# Lecture notes: a helical minibinder on an acyl carrier protein

The target is an acyl carrier protein from the PVC group of bacteria; the sequence shown may be one domain of it.

Target sequence: MTEEKLESRLKKMVVRRLFMKIDPDSIDAGKSLVDDYGVDSVSLLELVVGLEEEFGIKVEDQEFDVNNFRTIEALAEFVRSKQQPS

Starting binder sequence: SSRFSREDLERLIRLILKLLAEIESEEELERLADFSERFVERYGIDAEEVEEVFEELGEENEGEFSPEEFEERFEEFMRLFRERRRRRRAQ

Modelled complex:
Amino acid sequence: MTEEKLESRLKKMVVRRLFMKIDPDSIDAGKSLVDDYGVDSVSLLELVVGLEEEFGIKVEDQEFDVNNFRTIEALAEFVRSKQQPS
Amino acid sequence: SSRFSREDLERLIRLILKLLAEIESEEELERLADFSERFVERYGIDAEEVEEVFEELGEENEGEFSPEEFEERFEEFMRLFRERRRRRRAQ
Repeated sequence: MTEEKLESRLKKMVVRRLFMKIDPDSIDAGKSLVDDYGVDSVSLLELVVGLEEEFGIKVEDQEFDVNNFRTIEALAEFVRSKQQPS
Repeated sequence: SSRFSREDLERLIRLILKLLAEIESEEELERLADFSERFVERYGIDAEEVEEVFEELGEENEGEFSPEEFEERFEEFMRLFRERRRRRRAQ
């Protein structure tokens, strides 16, 4: 999946799962969902569930770092890392 | 098929406990309990099994943080989680 398609898909997921009242395309992939878009830390668990359901990946407890899930770019990098062969 | 396994439950509970160790407000604690109850209901998970996993994994996490603060927060979280489960079942 191309980087542009992955980020667009993630923006849509985030808006949908968190019931945000914005156009997904308006999200800046490098800005903090917490600091710049008002998403709280507990809602980031909703995003973990969303990643697992939508992309079929597994998030291990050692991989869960709130900073890794604060931006669309970080989410995309995480998804790519889980879909690559080791 | 996308069945929610015991291993999936354990992973999610470990994530919940990680956030629990960092939570500083009663509001966040209540929201975490609400998330956890909604998740259990969404996937039809046995409440007693969920509670057993919380307690088992909660004991494993005590060594990473102040044991007294984590234990108090965990006890309050479990109380809120059980309370929300009882309210839903009463309706």

Every structure and every change in binding described here comes from computational prediction; none has been measured at the bench.

## Helices 1 and 2 against the target's acidic side chains

The first variant combines R14Y, L15Y, K18L and Y43L. In the starting binder, R14 on helix 1 forms a salt bridge with target D61. L15 packs against target L45, D61 and F64, and K18 hydrogen-bonds to the backbone of D61. On helix 2, Y43 hydrogen-bonds to target E53.

Judged against the current lead, which is still the starting binder, the four changes together are predicted to confer much diminished binding to the target. The prediction settles on no trustworthy arrangement for the new side chains, so their contacts cannot be read. One possible contributor is R14Y, which removes a positive charge from beside acidic D61, but the four changes are not separated. The starting binder stays the lead.

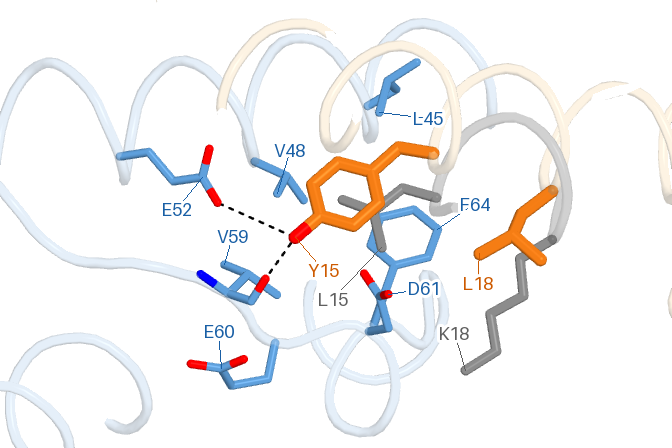
Close-up of L15Y and K18L, old side chains gray and new ones orange, with target residues including L45, D61 and F64 in blue. Only one of the repeated predictions is pictured each time, with dashes for its possible hydrogen bonds; the text goes by what most predictions agree on, which may be fewer bonds.

The next variant makes one change, R38H. R38 sits on helix 2 of the binder, where it forms a salt bridge with target E46.

Mutant R38H; the target binding is predicted to be preserved. H38 keeps no lasting contact with the target, so the salt bridge disappears at no visible cost. Perhaps this charge pair contributes little in this setting. The change is not carried forward.

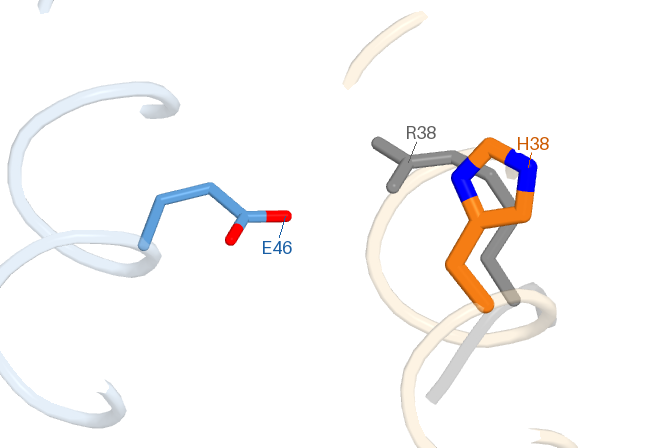
Close-up of R38H with target residue E46.

Now take R11L, R14L, L15F and F35Y together. R11 is a busy helix 1 residue: it forms a salt bridge with target E52, packs on K58, V59 and E60, and hydrogen-bonds to the backbone of V59, all while sitting near the like charge of K58. R14 pairs with D61, L15 packs on L45, D61 and F64, and F35 on helix 2 packs on L45 and E46.

By prediction, this set may render the binder far less potent at binding the target than the current lead. Again no reliable placement emerges for the new side chains. Two arginines that face target acids have become uncharged leucines, which plausibly hurts, though the other two changes could share the blame. The starting binder remains the lead.

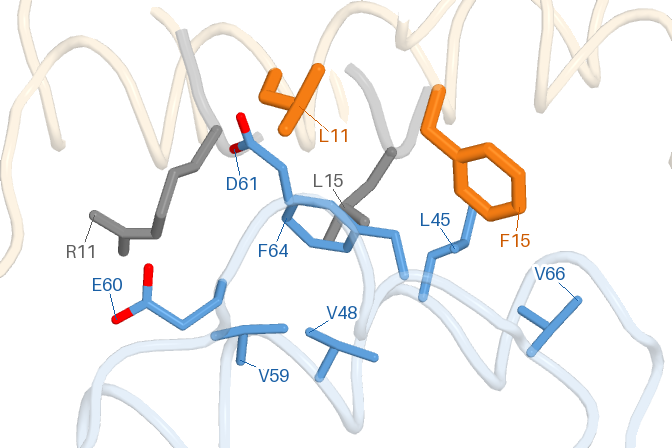
Close-up of L15F and R11L with target residues including L45, V59, D61 and F64.

## The hydrophobic centre: positions 35, 15, 16 and 19

The next variant returns to position 35 alone, with F35W. As before, F35 packs on target L45 and E46.

F35W appears, in the prediction, to improve binding to the target by a large margin. W35 packs on V42, L45, E46 and V49 and also hydrogen-bonds to E46. Nearby, R42 switches its salt bridge from E53 to E46, while R38 loses its own. A likely reason is size: the larger aromatic side chain covers more of the nonpolar surface. As the only change made, F35W earns the credit, and it is carried forward.

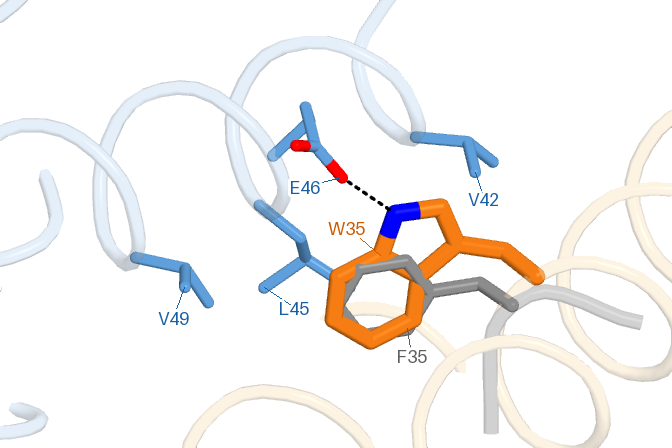
Close-up of F35W with target residues V42, L45, E46 and V49.

Building on W35, the next variant pairs L15M with Y43K. In the current lead, L15 packs on target D61 and F64, while Y43 packs on V49 and E53 and hydrogen-bonds to E53.

The binder bearing L15M and Y43K is predicted to outperform the current lead, plainly though not dramatically. M15 now reaches V48, V59, D61 and F64, and K43 forms a salt bridge with E53; R11 gives up its packing on V59. Methionine's longer side chain and lysine's positive charge both suit these neighbours, but the pair does not show which matters more. Both are carried forward.

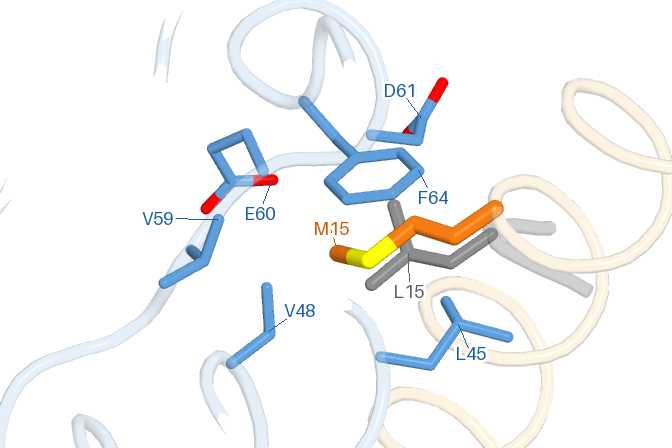
Close-up of L15M with target residues L45, V48, V59, E60, D61 and F64.

Two neighbouring helix 1 residues change next: I16V and L19I. I16 only grazes target L45, whereas L19 packs on S41, L45 and F64.

Judged against the current lead, I16V with L19I is predicted to confer no change in binding to the target. V16 packs on L45, I19 keeps all of L19's contacts, and K18 loses a hydrogen bond to the backbone of F64. The new side chains are still aliphatic and similar in size, which may be why little shifts. Neither change is kept.

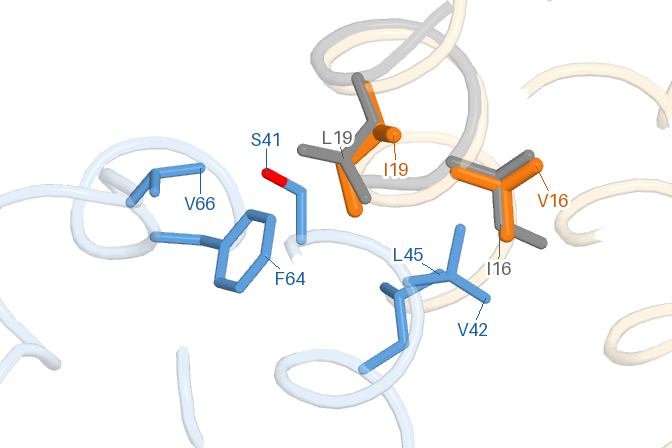
Close-up of L19I and I16V with target residues S41, V42, L45, F64 and V66.

L19I appears again, this time with V50A. L19 has the contacts just described; V50, on helix 3, has no lasting contact with the target.

Mutant L19I with V50A; the target binding is predicted to be preserved. I19 again touches S41, L45 and F64, and A50 stays clear of the target. Swapping one branched aliphatic side chain for another of equal size seems a mild change here. The lead stands.

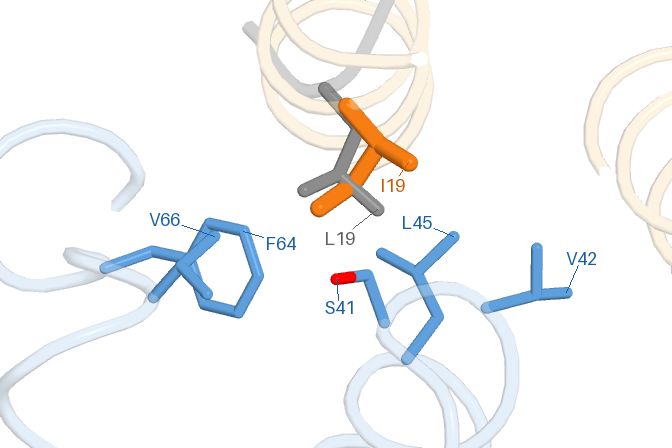
Close-up of L19I with target residues S41, V42, L45, F64 and V66.

## Helix 4 and the charged rim

E72R reverses a charge on helix 4 of the binder. E72 has no lasting contact with the target.

In prediction, E72R may render the binder equally potent at binding the target, relative to the current lead. R72 makes no lasting contact either, which fits the lack of effect. The change is not carried forward.

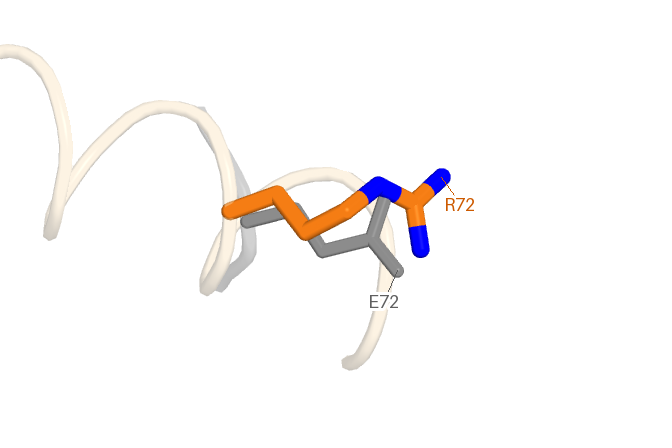
Close-up of E72R, with no target residue close enough to be drawn.

Back on helix 2, the next variant is R42W alone. R42 forms a salt bridge with target E46 and also lies near R17, a like charge.

R42W appears, in the prediction, to impair binding to the target. W42 merely brushes E53. An aromatic ring cannot replace the arginine's charge pairing with E46, and that loss is the likeliest reason. R42 stays.

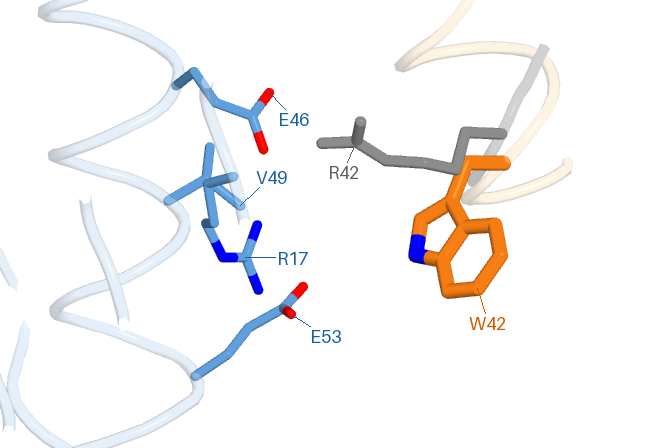
Close-up of R42W with target residues R17, E46, V49 and E53.

Next come R11Q and L32I. R11 pairs with target E52, hydrogen-bonds to the backbone of V59 and packs on E60, still close to K58. L32, on helix 2, packs on V42.

The binder bearing R11Q and L32I is predicted to underperform the current lead. Q11 packs on E60 and hydrogen-bonds to it, but the salt bridge with E52 is gone; I32 still packs on V42. The lost charge at position 11 is the more visible difference, though the two changes are not tested apart. Neither is kept.

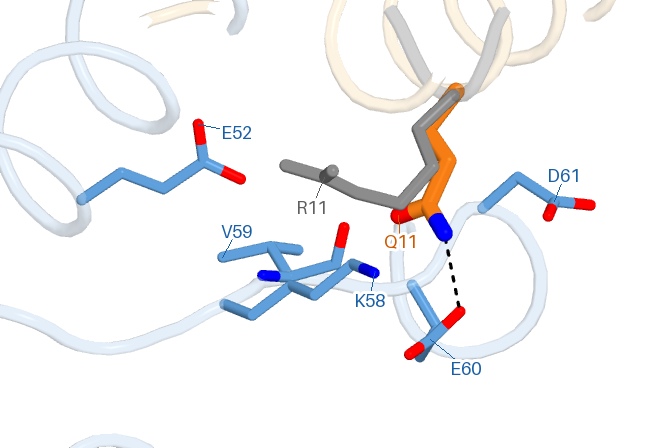
Close-up of R11Q with target residues E52, K58, V59, E60 and D61.

R31H and F39L both alter helix 2. R31 forms a salt bridge with target D40 and packs on V42; F39 packs on V49.

Judged against the current lead, R31H with F39L is predicted to confer no change in binding to the target. H31 hydrogen-bonds to D40 and keeps its packing on V42, while L39 still packs on V49. M15 loses V59, and L19 trades F64 for V42. Histidine, being polar, can still engage D40, which may soften the swap. The lead is unchanged.

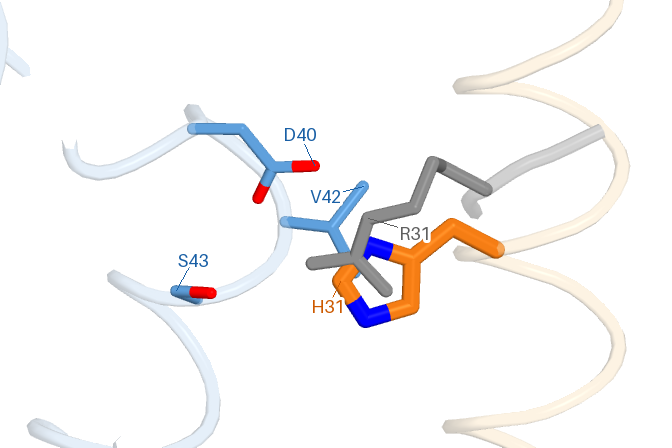
Close-up of R31H with target residues D40, V42 and S43.

## Helix 1, from its core to its edges

K18Y and L19V are tried together. K18 hydrogen-bonds to the backbone of target D61 and F64; L19 packs on S41, L45 and F64.

Mutant K18Y with L19V; the target binding is predicted to be preserved. Y18 packs on F64 in place of the hydrogen bonds, and V19 retains L19's contacts. Aromatic packing may offset the lost polar contacts. Neither change is carried forward.

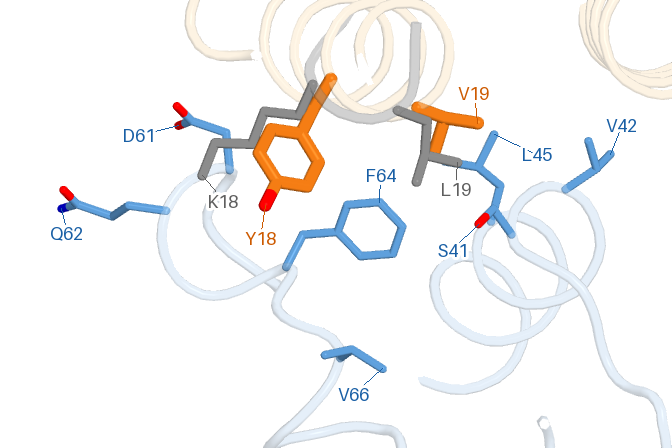
Close-up of L19V and K18Y with target residues including S41, L45, D61 and F64.

The next variant spreads four changes across the binder: L12M, E27A, G44R and V50A. L12 on helix 1 only skims target L45 and V49. E27 on helix 2, G44 in a loop and V50 on helix 3 have no lasting target contact.

By prediction, this set may render the binder more potent at binding the target than the current lead. M12 packs on V48; the other three new residues still do not touch the target. Methionine's length may help it reach V48, but the benefit belongs to the set, not to any one member. All four are carried forward.

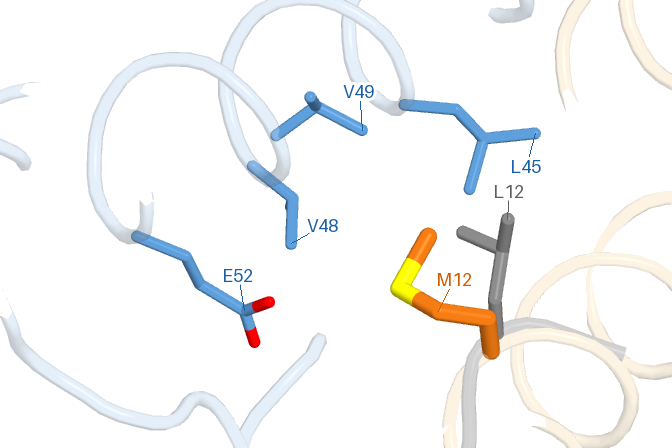
Close-up of L12M with target residues L45, V48, V49 and E52.

R11F, M15L, K18Y and R31A now change together. R11 pairs with E52, hydrogen-bonds to the backbone of V59 and packs on E60. M15 packs on V48, V59, E60, D61 and F64, and K18 grazes D61 and F64. R31 pairs with D40, packs on V42 and hydrogen-bonds to S43.

R11F, M15L, K18Y and R31A together appear, in the prediction, to impair binding to the target severely. F11 packs on V48, V59, E60 and D61, L15 on L45, V48 and F64, and Y18 on F64, while A31 scarcely meets D40 or V42. R14 gains a salt bridge with D61. Losing two positive charges opposite E52 and D40 probably outweighs the added packing, though no single change can be blamed. None is kept.

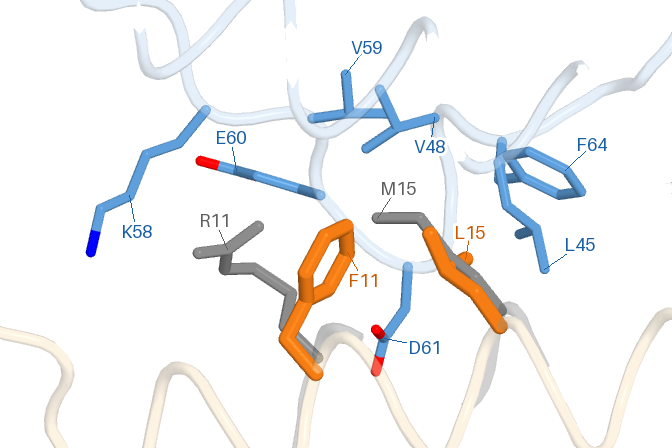
Close-up of R11F and M15L with target residues including V48, V59, E60, D61 and F64.

R11I, I16T, L19M and F39Y form the next set. R11 has the contacts just listed, I16 grazes L45, L19 packs on S41, L45 and F64, and F39 packs on V49.

The binder bearing these four changes is predicted to underperform the current lead. I11 packs on E60 and D61, T16 still only grazes L45, M19 adds V42 to L19's contacts, and Y39 keeps V49. Isoleucine cannot carry the charge that pairs with E52, a plausible reason within an unseparated set. The lead holds.

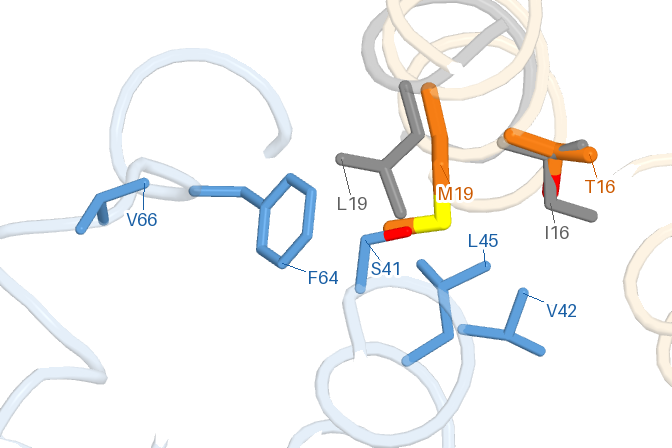
Close-up of L19M and I16T with target residues S41, V42, L45, F64 and V66.

L19I now returns alongside E30R, R73K and R85A. L19 packs on S41, L45 and F64; E30 on helix 2 and R73 and R85 on helix 4 have no lasting target contact.

Judged against the current lead, L19I, E30R, R73K and R85A together are predicted to confer improved binding to the target. I19 keeps the same three contacts, I16 now packs on L45, and the other new residues remain away from the target. These contacts hardly explain the gain, and its source among the four stays open. All four are carried forward.

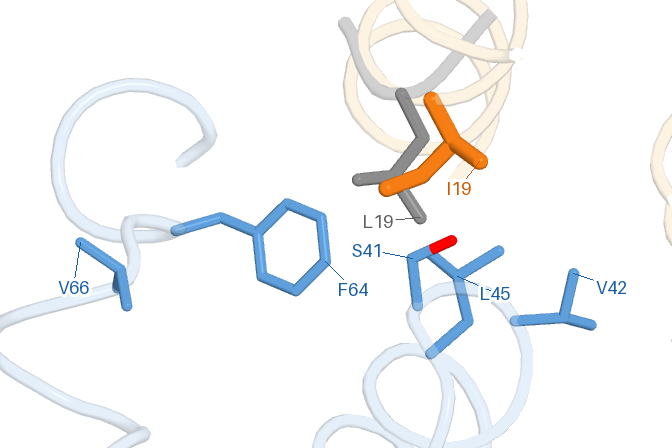
Close-up of L19I with target residues S41, V42, L45, F64 and V66.

This last variant is the overall best, and its predicted binding is far better than the starting binder's.

Final binder sequence: SSRFSREDLERMIRMILKILAEIESEAELRRLADWSERFVERKRIDAEEAEEVFEELGEENEGEFSPEEFEEKFEEFMRLFRERARRRRAQ

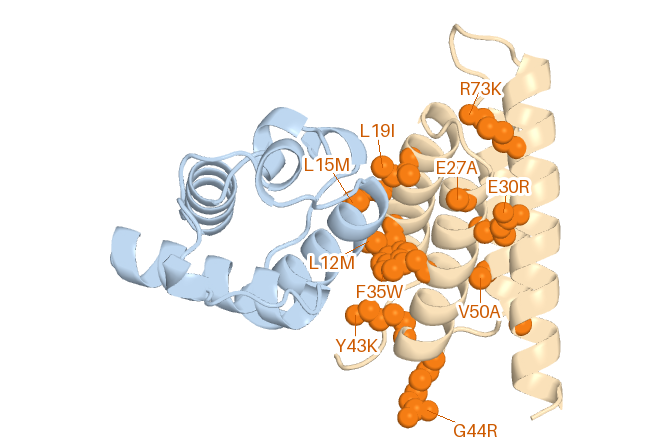
The whole final complex, target pale blue and binder pale orange, with side chains that differ from the start as orange spheres.

## What this target wants from a binder

The predictions favor a nonpolar centre framed by positive charge. At position 35, a large aromatic is the clearest lesson: tryptophan, tested alone, gives a large predicted gain over phenylalanine by covering V42, L45, E46 and V49.

On helix 1, position 15 favors a long, flexible nonpolar side chain. Methionine arrives in an improved pair, while tyrosine, phenylalanine and a return to leucine all occur in much weaker sets. Methionine at 12 is promising but equally unseparated. Position 19 accepts leucine, isoleucine or valine against S41, L45 and F64.

Around this centre, keep arginine at 42, where its loss alone is costly, and at 11, where every uncharged replacement sits in a weaker variant. Arginine at 14, facing D61, also looks worth keeping, though it is never changed alone. Lysine at 43 suits E53, and position 31 should keep a side chain able to engage D40: histidine is tolerated, while alanine appears only in a failing set.

Avoid trading these charges for extra greasy contact. Not every salt bridge matters equally, however: R38 can become histidine without predicted loss. Away from the interface, changes may accompany gains, but contacts alone do not say why.